# Notebook: a minibinder against the stress response protein NhaX

## The target and its site

The target is the stress response protein NhaX from Pectinidae, the scallop family; the sequence used here may be one domain of it. Every structure and every outcome below is a computer prediction, and none has been tested in an assay.

Target sequence: MVVLICMDGSKHSDYALKYYRDHIHQQSNRVYVVHCAHYHTEHWQTFSMTPADSAVLQSMIDKDIERISKVVTHLKATIDDLQLTAEIIKVHGNPGHALVEKSKTIGASMIVVGSRGVGTVRRTFLGSVSDYLVHHAHMPVLVCKHPQDI

The site combines several kinds of surface. One edge is a strand, Val141 to Cys144, whose backbone can pair with a strand from a partner. Beside it lie helical residues, among them Tyr15, Tyr19, His23 and Ile24, with Val134 and His135 on another helix. Loops complete the site: His25 and Gln26, the stretch from Thr120 to Leu126, and Lys145. The surface is therefore partly greasy, partly aromatic, and positively charged in places.

## The starting design

The binder is a minibinder of 92 residues.

Starting binder sequence: MKIKLIKKEKKGNLYLEVYEVNGKKFIVIVDLDEGRLILMDSYGGEFYFKWEKEKVKKSIKMLINIFKNRDKPMVEFLKAALELVEKIEDNQ

Predicted structure:
Amino acid sequence: MVVLICMDGSKHSDYALKYYRDHIHQQSNRVYVVHCAHYHTEHWQTFSMTPADSAVLQSMIDKDIERISKVVTHLKATIDDLQLTAEIIKVHGNPGHALVEKSKTIGASMIVVGSRGVGTVRRTFLGSVSDYLVHHAHMPVLVCKHPQDI
Amino acid sequence: MKIKLIKKEKKGNLYLEVYEVNGKKFIVIVDLDEGRLILMDSYGGEFYFKWEKEKVKKSIKMLINIFKNRDKPMVEFLKAALELVEKIEDNQ
């Protein structure tokens, strides 16, 4: 089967990959590790008017590029540590929507996601991405809760 | 391997059953109003399905095949969840 694993470099997404490898994975499965690469674009339109704004915007873009590169490096290391064969795909835009669309494009039979992601600071049941997926995905969604959050 | 039904509730279109297998708890929830099946294991895994009876039955059978040589308590739970799903009448 084709499996989409949502990863953002958090301990929760690392655990989701580990849960998948330990309990679900078969060598016949095609595994796609999909990361929604988020650029902080909400500020780009307000920064177009002056040279000072241009310098701030470039600094923000450079920080996003570095952050995304660190995440991809982490994903590669995590996949290798678990001795998995997986394709890493970056998608852009709203994470939940982009992940649902990618799951349809690759013909995923299952989406695997952590219960929370990077930037989740409250003790809620599901993070915004996992909550979106359980409501909008067209195939089964496996939500993996990190042992520390049980 | 012994499976125990700990709790069984039906409130309108909501079905909830809690099972214990070899000291481990598992939960099946069918919510026909929200159109969902939820299967919760004892290890942090929660499986979410949109409710369509025949597709859900097929998906549970797929999970039984995945776990049959890996986790006997999970397989016993999944068989019980499949029996619940088969008994539920719906107007999809």

In the model, the binder's fifth strand runs along the target's edge strand. Binder Glu46 and Tyr48 make backbone hydrogen bonds with target Val143 and Val141, and Gly44 makes one with Lys145. Binder Phe47 covers Ile24 and Leu142, while Ile66 and Phe67, on the first helix, lie against the region around Ile24. Each round makes one substitution in the running best, which at first is this starting design.

## Round 1: Tyr48→Arg

Tyr48→Arg brings a large predicted loss, and the starting design remains the running best. Tyr48 sits in the fifth strand, where its side chain rests against the target's Val134 and Val143 while its backbone bonds with Val141. With arginine, the model no longer places this residue with any confidence. A likely reason is that a charged side chain is a poor replacement for an aromatic ring against two valines.

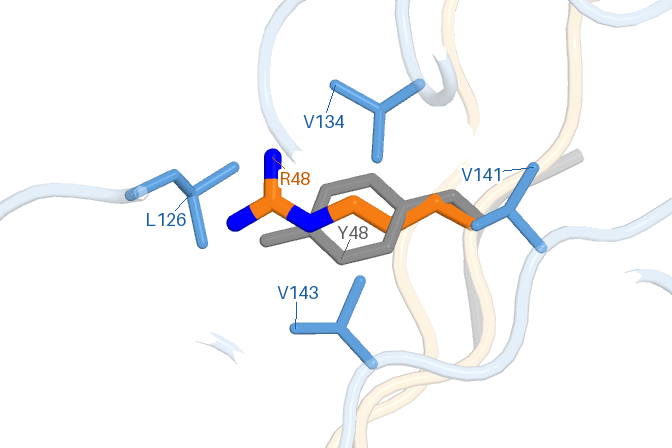
Tyr48→Arg in close-up, with the old side chain in gray, the new one in orange and target residues Leu126, Val134, Val141 and Val143 in blue. Only one of the repeated predictions is pictured each time, with dashes for its possible hydrogen bonds; the text goes by what most predictions agree on, which may be fewer bonds.

## Round 2: Arg70→Met

Arg70→Met is predicted to weaken binding, so the running best stands. Arg70 lies in a loop after the first helix. Its side chain hydrogen-bonds to the backbone of the target's His23 and His25 and also lies against His23. Methionine keeps the contact with His23 but has no group to make those hydrogen bonds, which probably accounts for the loss.

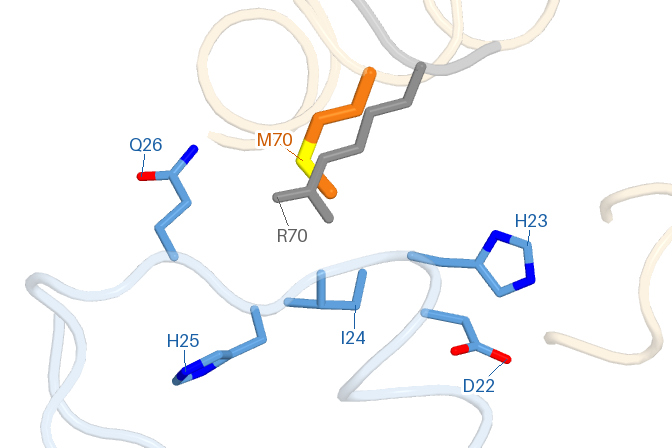
Arg70→Met in close-up, with target residues Asp22, His23, Ile24, His25 and Gln26.

## Round 3: Glu46→Leu

With Glu46→Leu, computed binding goes down by a large margin, and the substitution is dropped. Glu46 is in the fifth strand, where its negative side chain forms a salt bridge with the target's Lys145. Leucine leaves the backbone pairing with Val143 in place and reaches Phe125 instead, but the salt bridge is gone. The new greasy contact seemingly does not make up for the lost charge pair.

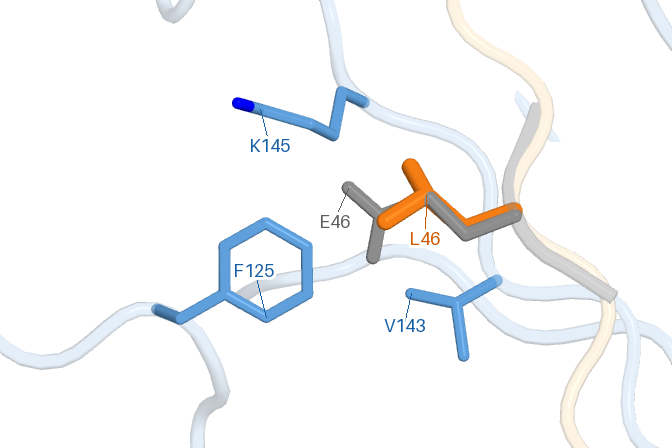
Glu46→Leu in close-up, with target residues Phe125, Val143 and Lys145.

## Round 4: Gly44→Ile

Gly44→Ile gives a large predicted loss and is not kept. Gly44 belongs to the loop leading into the fifth strand, and its backbone pairs with the target's Lys145. Isoleucine preserves that pairing and adds contact with Tyr19. Its neighbours fare less well: Asp41 loses its hydrogen bond to Tyr19, Tyr43 loses its backbone hydrogen bond to Tyr15, and Phe47 no longer meets Ile24. The added bulk, where glycine had no side chain, may be what disturbs them.

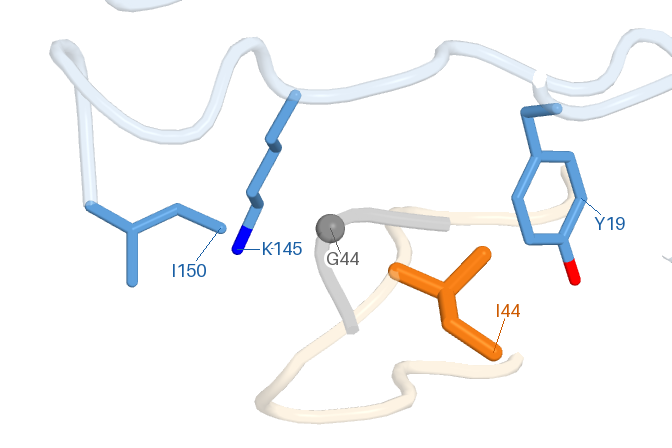
Gly44→Ile in close-up, with target residues Tyr19, Lys145 and Ile150.

## Round 5: Ile66→Ala

Ile66→Ala leaves computed binding about level, and the running best is unchanged. Ile66, on the first helix, rests against the target's Met1 and Ile24. The smaller alanine gives up both contacts, and Phe47 also loses Ile24. In exchange, the backbones of Ala66 and Asn65 hydrogen-bond to Gln26, Met62 meets Met1, and the Arg70 side chain bonds to the backbone of Arg21. These gains may offset the lost greasy contact.

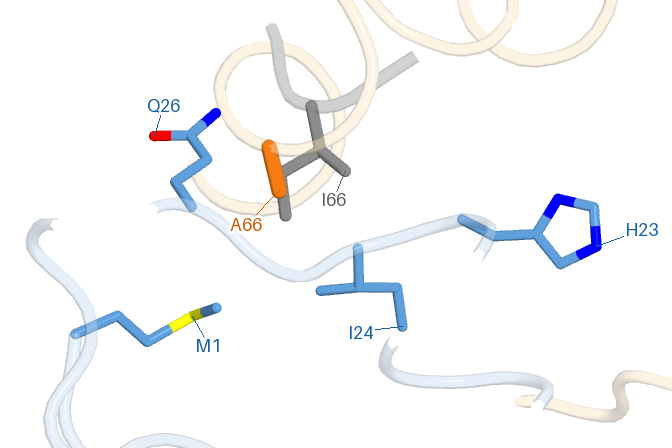
Ile66→Ala in close-up, with target residues Met1, His23, Ile24 and Gln26.

## Round 6: Lys50→Thr

Lys50→Thr makes no clear difference to predicted binding, so it is not carried forward. Lys50 is at the far end of the fifth strand and has no lasting contact with the target. Threonine only grazes Ala137. With so little gained or lost at the surface, a level result is unsurprising.

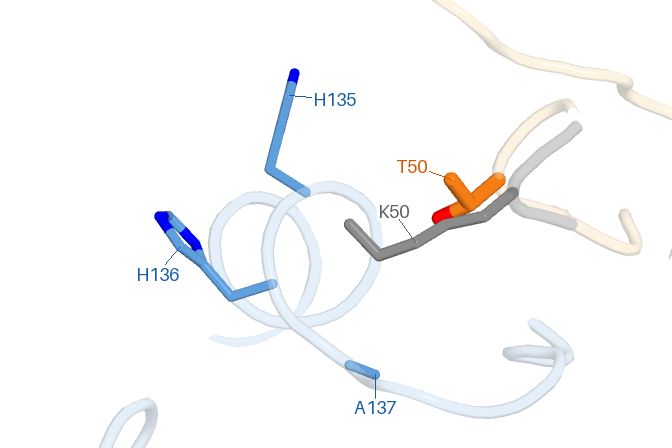
Lys50→Thr in close-up, with target residues His135, His136 and Ala137.

## Round 7: Lys50→Tyr

At the same position, Lys50→Tyr is predicted to weaken binding, and the running best stays put. Neither the lysine nor the tyrosine holds a stable contact with the target, so the contacts do not explain the drop. An aromatic ring gains nothing here simply by being large.

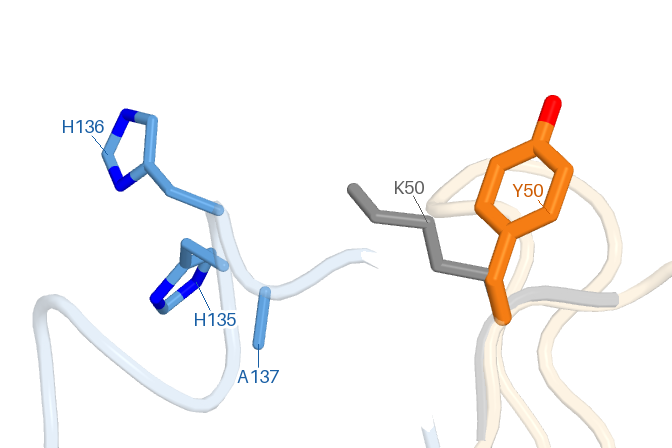
Lys50→Tyr in close-up, with target residues His135, His136 and Ala137.

## Round 8: Arg70→Val

Arg70→Val produces a large predicted loss and goes no further. The arginine's hydrogen bonds to the backbone of the target's His23 and His25 vanish, as they do with methionine, and the short valine scarcely reaches His23. Two contacts elsewhere also disappear: Arg36 with His135, and Phe47 with Ile24. Valine is both nonpolar and shorter than methionine, which could be why its predicted cost is greater.

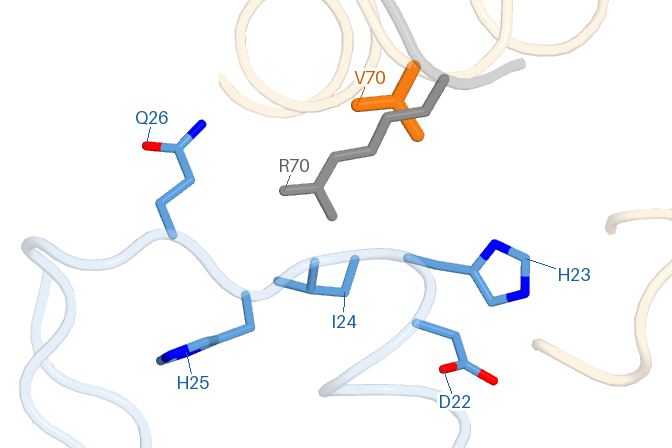
Arg70→Val in close-up, with target residues Asp22, His23, Ile24, His25 and Gln26.

## Round 9: Arg36→Tyr

Arg36→Tyr results in a predicted loss, leaving the running best as it was. Arg36, on the fourth strand, hydrogen-bonds to the target's His135. Tyrosine has a polar group of its own, yet in the model it only brushes His135 and makes no hydrogen bond. Losing that bond is the probable cause.

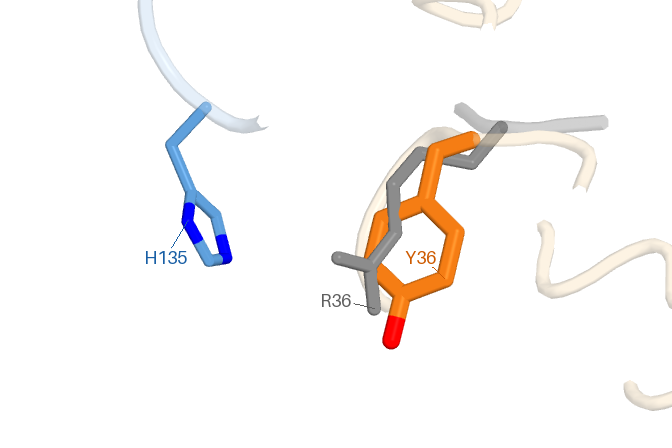
Arg36→Tyr in close-up, with target residue His135.

## Round 10: Tyr43→Ile

Tyr43→Ile is predicted to strengthen binding and becomes part of the running best. Residue 43 is in the loop before the fifth strand. As tyrosine, its one listed contact is a backbone hydrogen bond to the target's Tyr15, with nothing from the side chain. Isoleucine keeps that bond, and its side chain now lies against Tyr19 and His23. The likely benefit is a nonpolar side chain covering two aromatic ones.

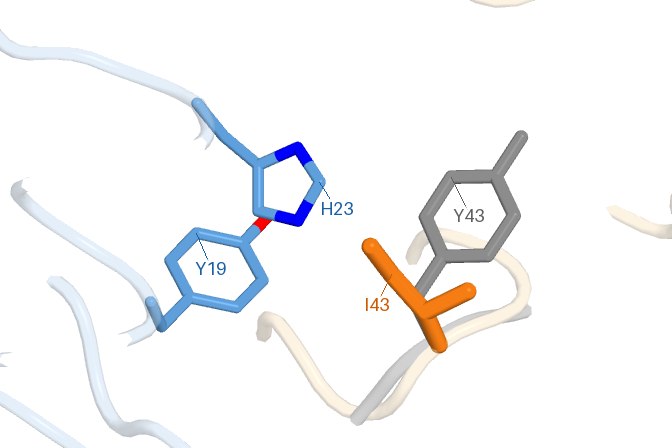
Tyr43→Ile in close-up, with target residues Tyr19 and His23.

## Round 11: Glu46→Leu, with Ile43 in place

Glu46→Leu is modelled again, now alongside Ile43, and the predicted loss is again large. The running best keeps its glutamate. The leucine touches both Phe125 and Lys145 of the target, and the backbone pairing with Val143 survives, but the salt bridge to Lys145 does not. Greasy contact with a lysine appears to be no substitute for an opposite charge.

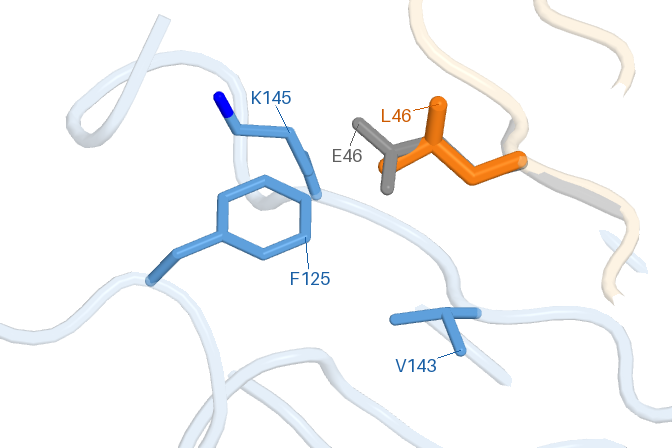
Glu46→Leu beside Ile43 in close-up, with target residues Phe125, Val143 and Lys145.

## Round 12: Met40→Lys

For Met40→Lys, computed binding goes up, and the running best now carries both Ile43 and Lys40. Met40, at the end of the fourth strand, has no lasting contact with the target. Lysine hydrogen-bonds to Thr124, and neighbouring Asp41 now lies against Tyr19 as well as bonding to it. A polar side chain that can reach a polar threonine is a plausible source of the gain.

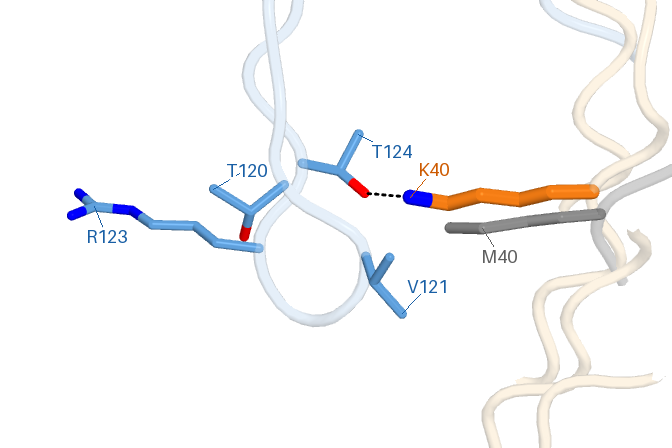
Met40→Lys in close-up, with target residues Thr120, Val121, Arg123 and Thr124.

## Round 13: Asp41→Asn

Asp41→Asn leaves predicted binding essentially unchanged, and aspartate stays. Asp41 sits in the loop after the fourth strand. Asparagine retains the hydrogen bond to the target's Tyr19 but not the packing against it. Nearby, Gly45 gains a backbone hydrogen bond to Tyr19 and Ile66 meets Met1, while Ile43 loses its backbone bond to Tyr15 and Phe67 loses His23. The negative charge seems less important here than the ability to hydrogen-bond.

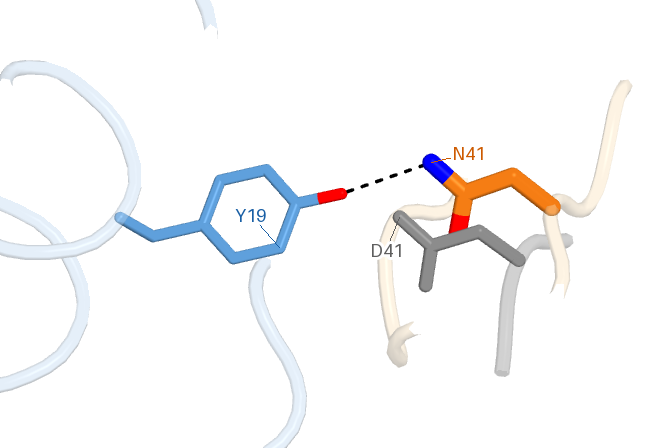
Asp41→Asn in close-up, with target residue Tyr19.

## Round 14: Met74→Leu

Met74→Leu causes a large predicted loss, so methionine is kept. Met74, on the second helix, only skims the target's Tyr19, and leucine does not hold even that contact. Asp41 stops packing against Tyr19 and Ile43 loses its backbone bond to Tyr15, although Ile66 gains Met1 and Arg70 gains Ile24. These shifts are modest, and the contacts do not explain so large a drop.

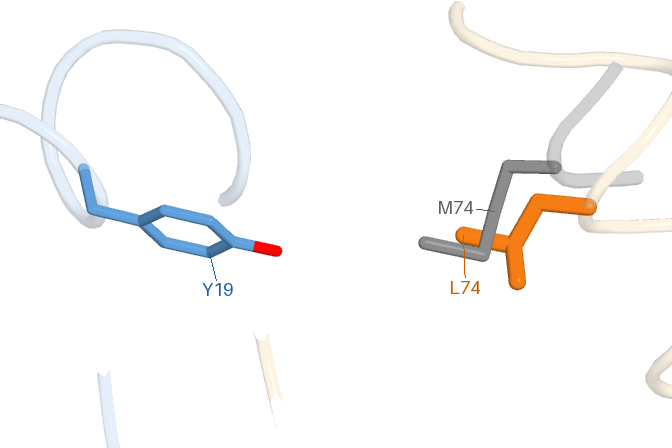
Met74→Leu in close-up, with target residue Tyr19.

## Round 15: Asp41→Pro

Asp41→Pro is predicted to weaken binding, and the running best is unchanged. Proline has no polar side chain, and both the hydrogen bond to the target's Tyr19 and the packing against it are lost. As with asparagine, Gly45 gains its backbone bond to Tyr19, Ile66 meets Met1, and Ile43 loses Tyr15; here Arg70 also stops packing against His23. Since asparagine keeps the side-chain hydrogen bond and holds level, that bond is the likeliest difference.

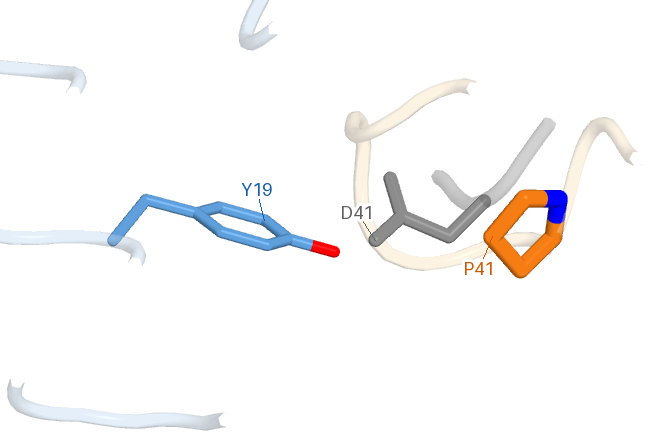
Asp41→Pro in close-up, with target residue Tyr19.

## The final design

The overall best is the starting design with Tyr43→Ile and Met40→Lys. Its predicted gain over the start is large.

Final binder sequence: MKIKLIKKEKKGNLYLEVYEVNGKKFIVIVDLDEGRLILKDSIGGEFYFKWEKEKVKKSIKMLINIFKNRDKPMVEFLKAALELVEKIEDNQ

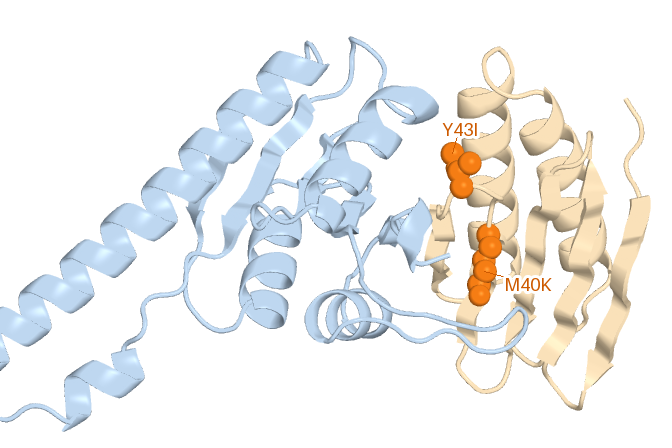
The whole final complex, with the target in pale blue, the binder in pale orange and the side chains that differ from the start as orange spheres.

## What this target wants from a binder

The predictions favor a strand laid along the target's Val141 to Lys145 edge, with side chains matched to what each one meets. Position 48 calls for an aromatic residue against Val134 and Val143; arginine fares badly. Position 46 needs a negative charge for Lys145, and leucine fails there in both backgrounds. Position 44 is best left as glycine, given the result with isoleucine.

Around the target's helix, position 43 favors a nonpolar side chain against Tyr19 and His23. Position 41 needs a hydrogen-bonding side chain for Tyr19: aspartate and asparagine score alike, while proline loses ground. Position 70 favors arginine, which reaches the backbone of His23 and His25, over methionine or valine. Arginine at 36 is favored over tyrosine for His135, and lysine at 40 over methionine for its bond to Thr124.

Other positions teach less. Position 66 tolerates alanine, at least before the two gains were in place. Position 50 accepts threonine but not tyrosine, and position 74 prefers methionine to leucine, both for reasons the contacts leave open. One feature remains untested: binder Lys11 sits near the target's Arg122, a pairing of like charges that would be expected to help little. In general, avoid trading a polar contact for a greasy one, and avoid adding bulk where the backbones pair closely.